Target, a PaaI family thioesterase: MSADQSRLDAMKTFLAEAFAPWVKALNIEPVDVSEAGAVFRIPAGDNLARTGGIVCGQALSAIADTVGVLTLIGINDDGRIMTTVDMTTHFMRPVSTGDIEATVTILSNGRRMATARIDIRQVGSPKVCAGATCAYAYMG

Starting minibinder, 67 residues: SRAAKERELALSRKLLRSLDRIVGAAAARGEPPEAVDRDYPSPIDFVGFHVRVKRRIRELEAELAAM

The two are predicted to dock like this:
Amino acid sequence: MSADQSRLDAMKTFLAEAFAPWVKALNIEPVDVSEAGAVFRIPAGDNLARTGGIVCGQALSAIADTVGVLTLIGINDDGRIMTTVDMTTHFMRPVSTGDIEATVTILSNGRRMATARIDIRQVGSPKVCAGATCAYAYMG
Amino acid sequence: SRAAKERELALSRKLLRSLDRIVGAAAARGEPPEAVDRDYPSPIDFVGFHVRVKRRIRELEAELAAM
């Protein structure tokens, strides 16, 4: 089993058990992971959207925060649990329902804190529609 | 597969140790476990996760014993 497959399995384990039902309803699917970050697919439906099929910023912020946590769980594989210290989300282009992709890049990962960048785009497009920077503190 | 279940069990045990420590710190402050969810903004449902990870560990142990 490769280290990347083990990390992917860890993210799927955590996703199955760790979140409240409304967070699970975001339908986040881990796709790929390495020690530097991860990729997630979100088949965003009408439940995440305004009339006219535009995904709400609240959903995009929740996606960004959640995929940051999942990525750290997968990369660390040591059982450390974290809380969100702060996040900033920029909404630059509308995000339509359908297949979207969140790419997480780990900017730093220390003993006490980690920082991630999250870029969100439509699958098949290189244009980043929303971006976030999230800071996490490890608990305990 | 057996290997996949064993990996899930190992991680779940690590997660449980962390959750026990976090809940224990709340108890040391004289607080109920629910205070963890109140005091730490996060997408993680700490109280629910603690319950579910214990259940999942028992399920995995039983599944592995039956293989």
């Amino acid at each position: 089993m490769s280290a990347d497959q083990s990390r992917l399995d860890a993210m799927k384990t955590f996703l199955a058990e760790a979140f409240a039902p409304w967070v699970k309803a975001l339908n986040i699917e881990p796709v790929d992971v390495s020690e530097a970050g991860a990729v997630f697919r979100i088949p965003a439906g009408d439940n995440l959207a305004r009339t006219g099929g535009i995904v709400c910023g609240q959903a995009l912020s929740a996606i960004a925060d959640t995929v940051g946590v999942l990525t750290l769980i997968g990369i660390n594989d040591d059982g450390r649990i974290m809380t969100t210290v702060d996040m900033t989300t920029h909404f630059m282009r509308p995000v339509s329902t359908g297949d979207i992709e969140a790419t997480v890049t780990i900017l730093s990962n220390g003993r006490r804190m980690a920082t991630a960048r999250i870029d969100i785009r439509q699958v098949g497009s290189p244009k980043v529609c929303a971006g976030a920077t999230c800071a996490y503190a490890y608990m305990g | 597969s057996r290997a996949a279940k064993e990996r899930e069990l190992a991680l779940s045990r690590k997660l449980l140790r962390s959750l026990d420590r976090i809940v224990g710190a709340a108890a040391a402050r004289g607080e109920p476990p629910e205070a963890v969810d109140r005091d730490y903004p996060s997408p993680i449902d700490f109280v629910g996760f603690h319950v579910r990870v214990k259940r999942r560990i028992r399920e995995l142990e039983a599944e592995l014993a039956a293989m």

Every structure and every effect on binding described here was computed, and none was measured.

## Variant 1: R21K and F49V

In predicted binding, R21K with F49V made the binder inferior to the starting design, which remained the template for further substitutions. Binder Phe49, in helix 3, had rested against target Phe14, Glu17 and Ala18, while binder Arg21, in helix 1, only grazed target Gly140. The variant could not be placed reliably on the target. Loss of the aromatic ring seemed the likelier cause, but the substitutions were not separated.

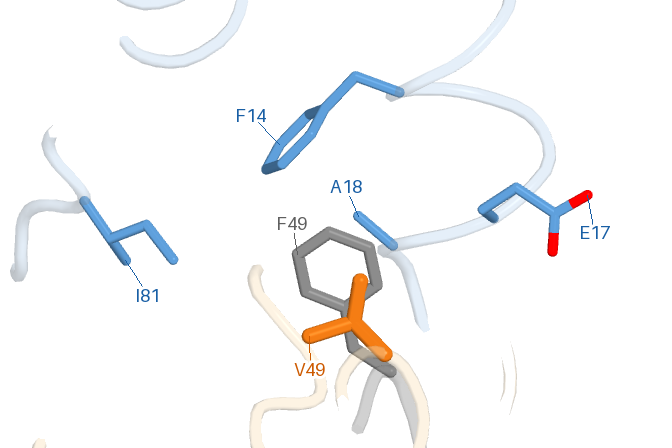
F49V beside target Phe14, Glu17, Ala18 and Ile81, with the old side chain gray, the new one orange and target residues blue. Only one of the repeated predictions is pictured each time, with dashes for its possible hydrogen bonds; the text follows the consensus of the predictions, so the two can differ.

## Variant 2: I44R

The computed effect of I44R on binding was neutral, and the template was kept. In the binder's loop, Ile44 had packed against target Phe14, Phe19 and Val69. Arginine only brushed target Phe19, Val69 and Met82, and binder Pro41 lost its backbone hydrogen bonds to target Thr83 and Thr84. The contacts did not explain why a charge was tolerated beside this hydrophobic patch.

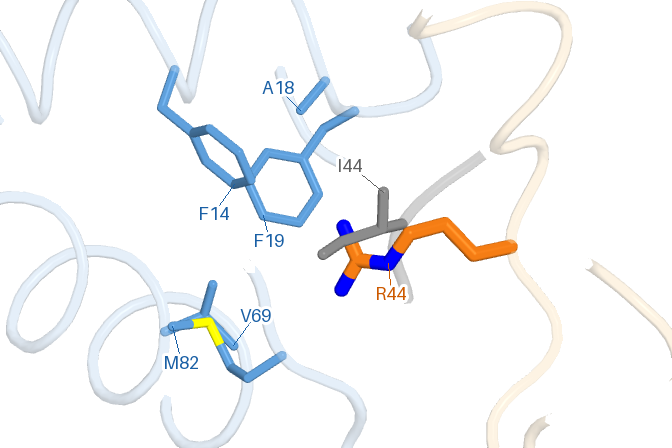
I44R near target Phe14, Phe19, Val69 and Met82, with the old binder laid onto the new pose.

## Variant 3: L19F

With L19F introduced, binding was predicted to weaken, and the substitution was dropped. Binder Leu19, in helix 1, had leaned on Ile81 in a target loop, whereas the variant gave no trustworthy model of the complex. Both side chains are hydrophobic, so the ring's size or shape was probably the difficulty.

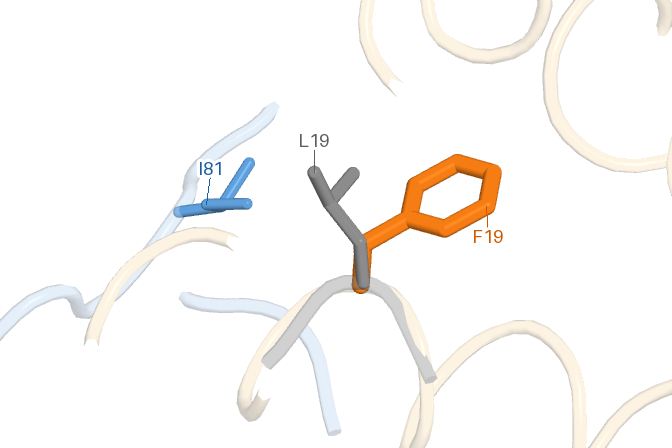
L19F next to target Ile81.

## Variant 4: L15Y, L19I and Y40A

Together, L15Y, L19I and Y40A were expected to leave the complex about as stable as before, and none was retained. In binder helix 1, Tyr15 kept the leucine's contacts with target Phe14 and Gly79 and exchanged Ile81 for Ile73. Binder Ile19 still met target Ile81. In the binder's loop, Ala40 scarcely reached target Thr83 and Met139, which the tyrosine had covered. Gains and losses may have cancelled.

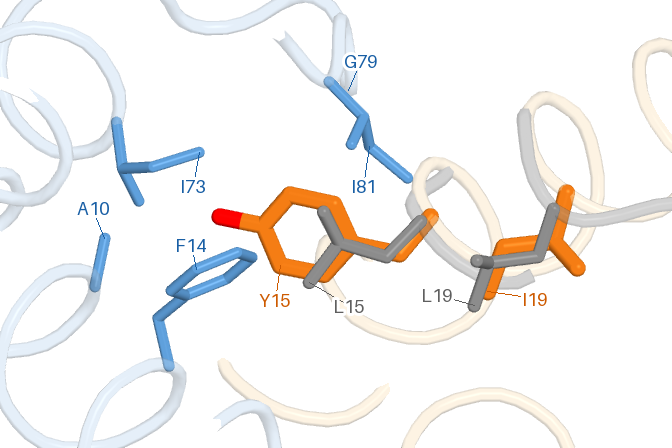
L15Y and L19I among target Phe14, Ile73, Gly79 and Ile81.

## Variant 5: K14T

As modelled, K14T made the binder inferior to the template and was discarded. Binder Lys14, in helix 1, had hydrogen-bonded to the backbone of target Asp77 and lain against Asp78. No dependable binding arrangement emerged with threonine, which is uncharged and was presumably too short to reach this acidic loop.

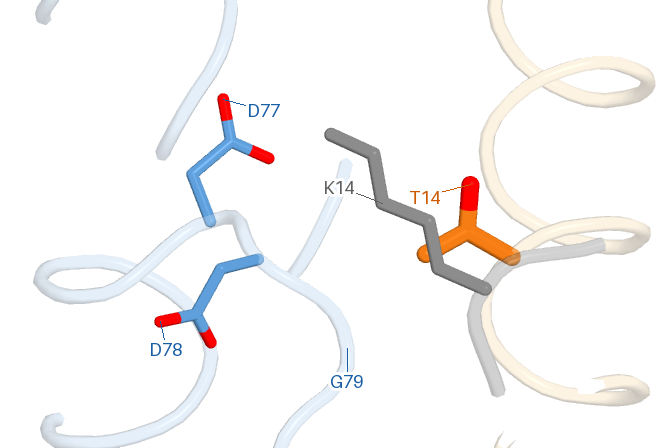
K14T facing target Asp77, Asp78 and Gly79.

## Variant 6: F49M

The predicted effect of F49M on binding was neutral, so the binder kept Phe49. Methionine held the contacts with target Phe14 and Ala18 and gave up Glu17. A flexible hydrophobic side chain could apparently stand in for the ring.

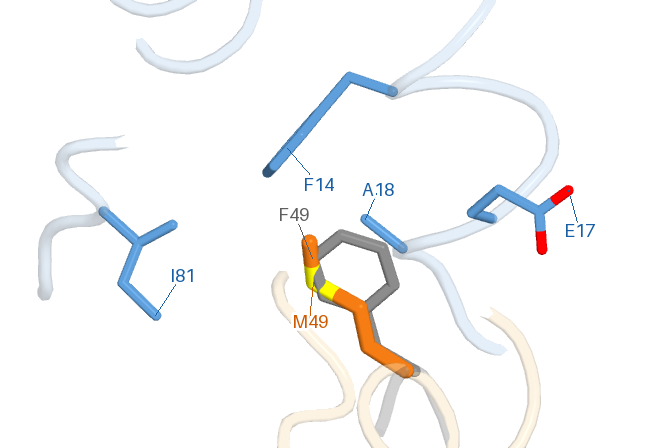
F49M beside target Phe14, Glu17, Ala18 and Ile81.

## Variant 7: F49I

When F49I was introduced, computed binding weakened, and the template stood. The binder's position became uncertain, as it had in the variant carrying valine here. Isoleucine and valine both branch close to the backbone and reach less far than phenylalanine or methionine, which suggested that hydrophobicity alone was not enough against target Phe14 and Ala18.

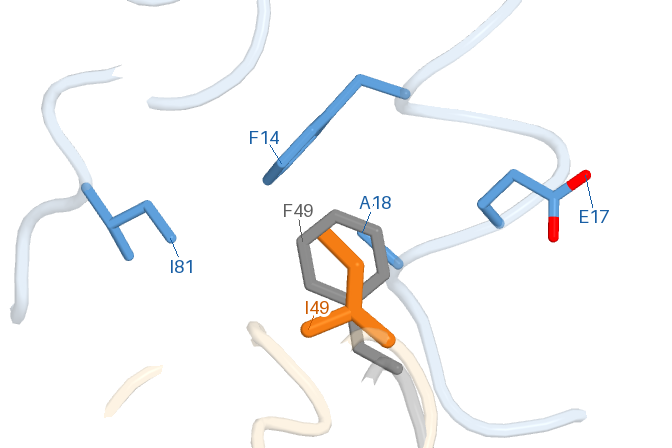
F49I beside target Phe14, Glu17, Ala18 and Ile81.

## Variant 8: L11F and D45R

The pair L11F and D45R was expected to strengthen the complex, and this variant became the template. In binder helix 1, Leu11 had packed only against target Ala10, while Phe11 also reached target Thr13, Ile73 and Asp77. In the binder's loop, Arg45 lost the aspartate's backbone hydrogen bond to target Ala18 and made only glancing contact. Binder Pro43 gained a backbone hydrogen bond with target Ala20, and binder Pro41 lost those to target Thr83 and Thr84. The ring's broader packing was a plausible source of the gain, though it was not tested alone.

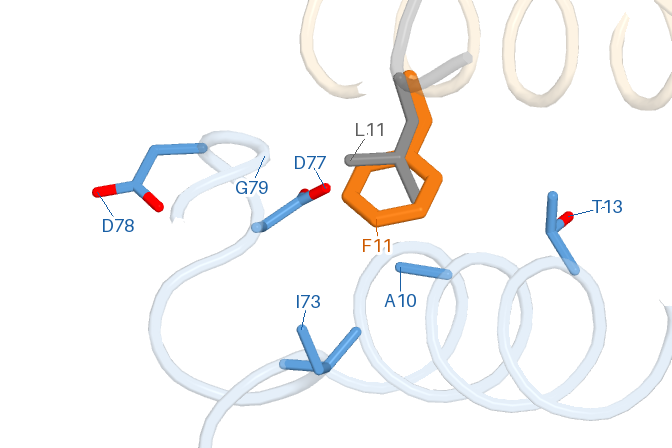
L11F among target Ala10, Thr13, Ile73 and Asp77.

## Variant 9: F46E and F49N

For predicted binding, F46E with F49N left the binder inferior to the template, and both were dropped. In binder helix 3, Phe46 had covered target Ile81 and Met139, and Phe49 had covered target Phe14, Glu17 and Ala18. Neither replacement held a lasting contact. Polar side chains were probably poor partners for this largely hydrophobic surface.

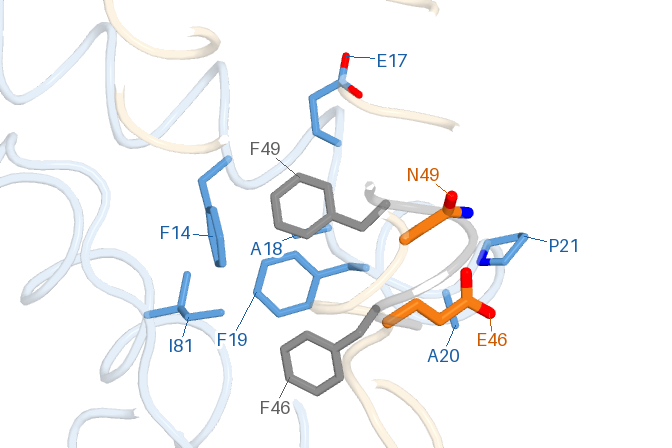
F46E and F49N near target Phe14, Glu17, Ala18 and Ile81.

## Variant 10: Y40L

The modelled effect of Y40L on binding was neutral, and tyrosine stayed in the binder's loop. Leucine kept the contact with target Met139 but lost Thr83, suggesting that neither the ring nor its hydroxyl was essential.

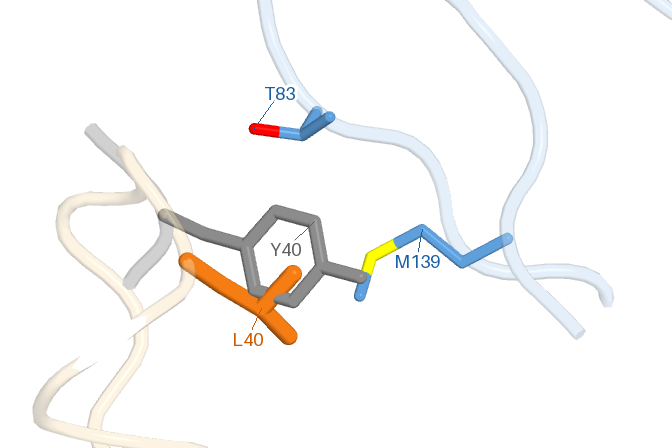
Y40L next to target Thr83 and Met139.

## Variant 11: S12T, P43S and G48E

With S12T, P43S and G48E introduced, binding was predicted to improve, and all three entered the template. Binder Thr12, in helix 1, skimmed target Thr13 as serine had, and position 48, in helix 3, stayed out of regular contact. In the binder's loop, Pro43 had packed against target Phe19 and shared a backbone hydrogen bond with Ala20. Serine instead lightly touched target Ala18, Phe19, Ala20, Trp22 and Val23, while binder Arg56 gained contact with target Glu17. Removing proline may have let the loop settle differently, but the contacts gave no clear explanation.

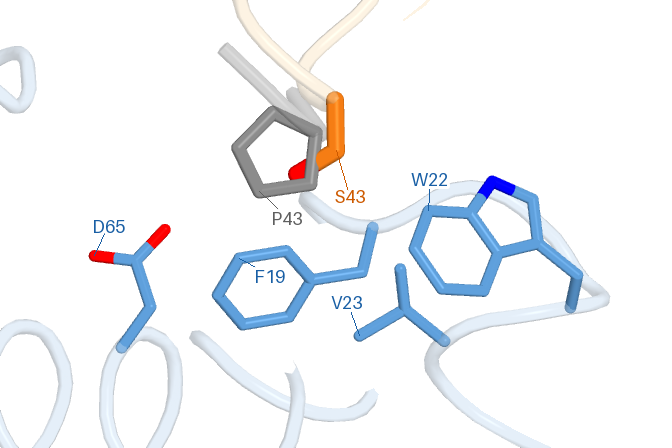
P43S near target Phe19, Trp22, Val23 and Asp65.

## Variant 12: A25S

A25S was expected to leave the strength of the complex unchanged and was not kept. Neither alanine nor serine at this position in binder helix 1 engaged the target consistently.

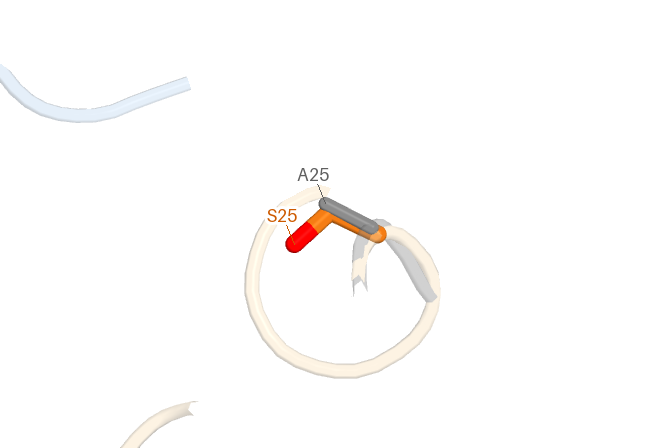
A25S, with no target residue close enough to be drawn.

## Variant 13: A26Y

In computed binding, A26Y made the binder superior to the template, which it replaced. Neither alanine nor tyrosine at this helix 1 position held any steady contact with the target, so the effect was presumably indirect. Binder Lys14 gained a salt bridge to target Asp77, and binder Ser18 gained a hydrogen bond to the backbone of target Arg80 while losing contact with Ile81. Binder Phe11 exchanged target Asp77 for Gly79, which binder Leu15 released. The helix may have shifted toward better polar pairing with this target loop.

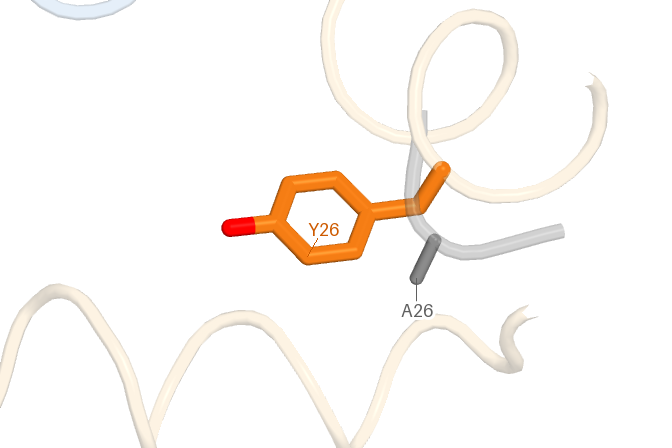
A26Y, with no target residue near enough to appear.

## Variant 14: R21E and F49W

The predicted effect of R21E with F49W on binding was detrimental, and neither was retained. Binder Trp49 packed against target Phe14, Ala18 and Ile81 and hydrogen-bonded to the backbone of Glu17. Binder Glu21 lost the arginine's faint contacts with target Arg80 and Met139, and binder Ser18 lost its hydrogen bond to target Arg80. The charge reversal, the larger ring or both could have been responsible.

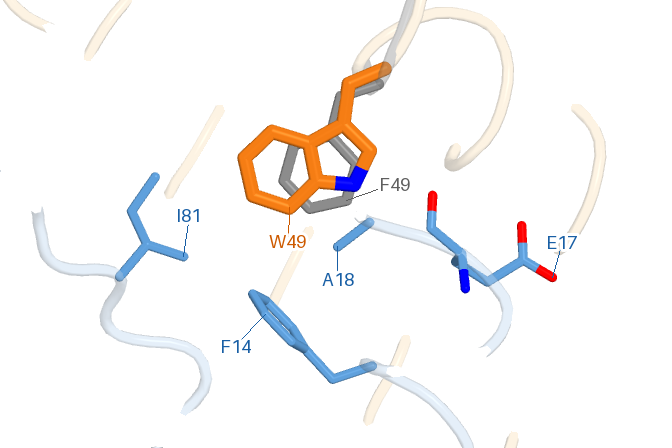
F49W beside target Phe14, Glu17, Ala18 and Ile81.

## Variant 15: R7Y and F11Y

Once R7Y and F11Y were introduced into helix 1, modelled binding weakened, so the template was unchanged. Binder Tyr7 lay against target Met1, Ser6 and Asp9 but lacked the arginine's salt bridge to Asp9. Binder Tyr11 met the same target residues as phenylalanine. The cost may have come from the lost charge pair or from putting a hydroxyl in a mostly nonpolar site.

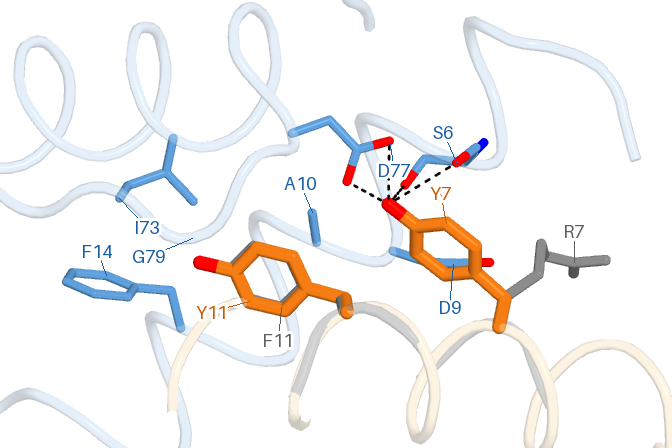
R7Y and F11Y among target Ser6, Asp9, Ala10, Ile73 and Gly79.

## Variant 16: F11I, L15H and R52W

The combination of F11I, L15H and R52W was expected to weaken the complex greatly and was discarded. In the template, binder Phe11 sat among target Ala10, Thr13, Ile73 and Gly79, and binder Leu15 met target Phe14. Binder Arg52, in helix 3, hydrogen-bonded to the backbone of target Glu17, though near the like charge of Lys24. The variant yielded no credible bound structure, perhaps because several anchors were disturbed at once.

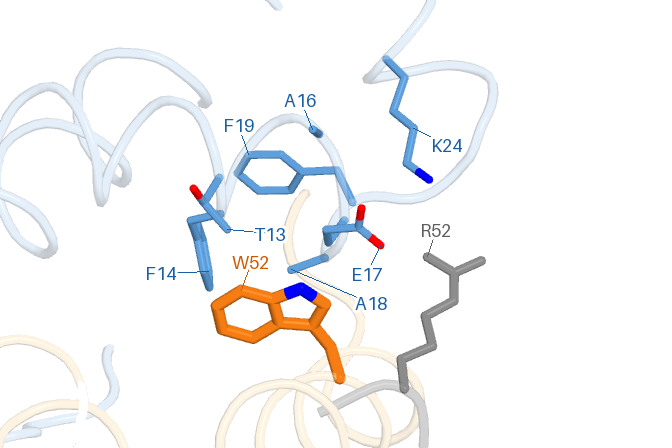
R52W near target Glu17, Ala18 and Lys24.

## Variant 17: E8A, F11L and S43V

In predicted binding, E8A, F11L and S43V made the binder far inferior to the template, and none was kept. In binder helix 1, Ala8 only grazed target Thr13, where glutamate had packed, and Leu11 made faint contacts in place of the ring's close ones. In the binder's loop, Ser43 had by now been hydrogen-bonded to the backbone of target Ala20 and packed against Trp22, and valine lost both interactions. Any of these losses could have contributed.

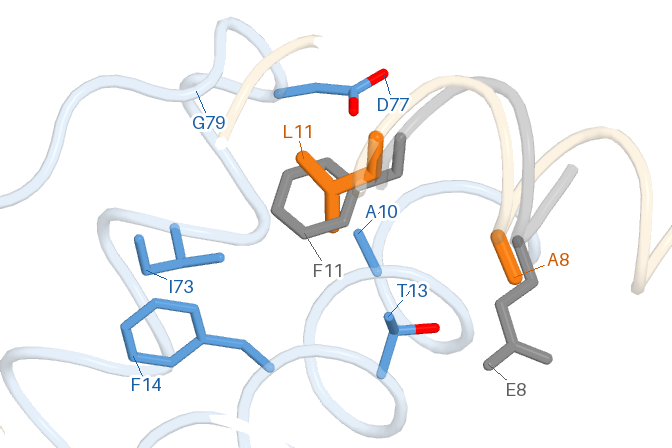
E8A and F11L among target Ala10, Thr13, Ile73, Asp77 and Gly79.

## Final design

Variant 13 was the best overall and was predicted to bind far better than the start, with a confidently modelled interface. It carried L11F, S12T, A26Y, P43S, D45R and G48E.

Final sequence: SRAAKERELAFTRKLLRSLDRIVGAYAARGEPPEAVDRDYPSSIRFVEFHVRVKRRIRELEAELAAM

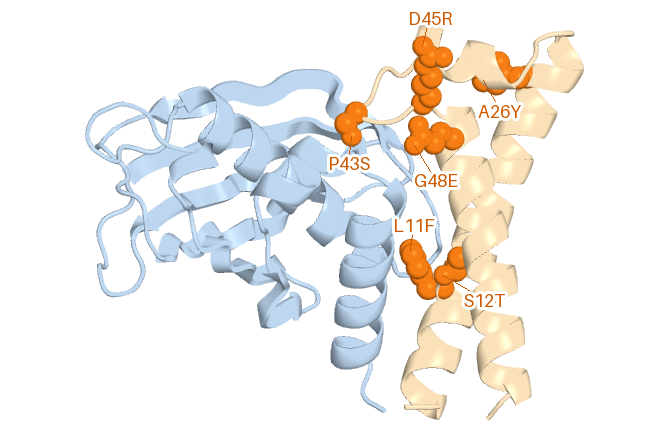
The whole final complex, with the target pale blue, the binder pale orange and side chains that differ from the start as orange spheres.

## What the target wants from a binder

The predictions favored hydrophobic packing from binder helices 1 and 3. At position 11 they favored phenylalanine, set against target Ala10, Thr13, Ile73 and Gly79, although this position was never changed alone. At position 49 they favored phenylalanine or methionine against target Phe14 and Ala18. Binder Leu15, Leu19 and Ile22 extended this surface over target Phe14, Ile81 and Met139.

Around that core, the favored design had polar anchors. The best supported was binder Lys14 at target Asp77. Binder Arg7 paired with target Asp9, and binder Ser18, Ser43 and Arg52 hydrogen-bonded to the target's backbone. Binder Tyr26 was favored without steady target contact, while loop positions 40 and 44 tolerated the changes tried.

The predictions disfavored isoleucine at binder position 49, phenylalanine at 19 and threonine at 14. Less certainly, since these substitutions came in combinations, they also disfavored polar residues at 46 and 49, valine or tryptophan at 49, and replacing binder Arg7, Phe11 or Arg21.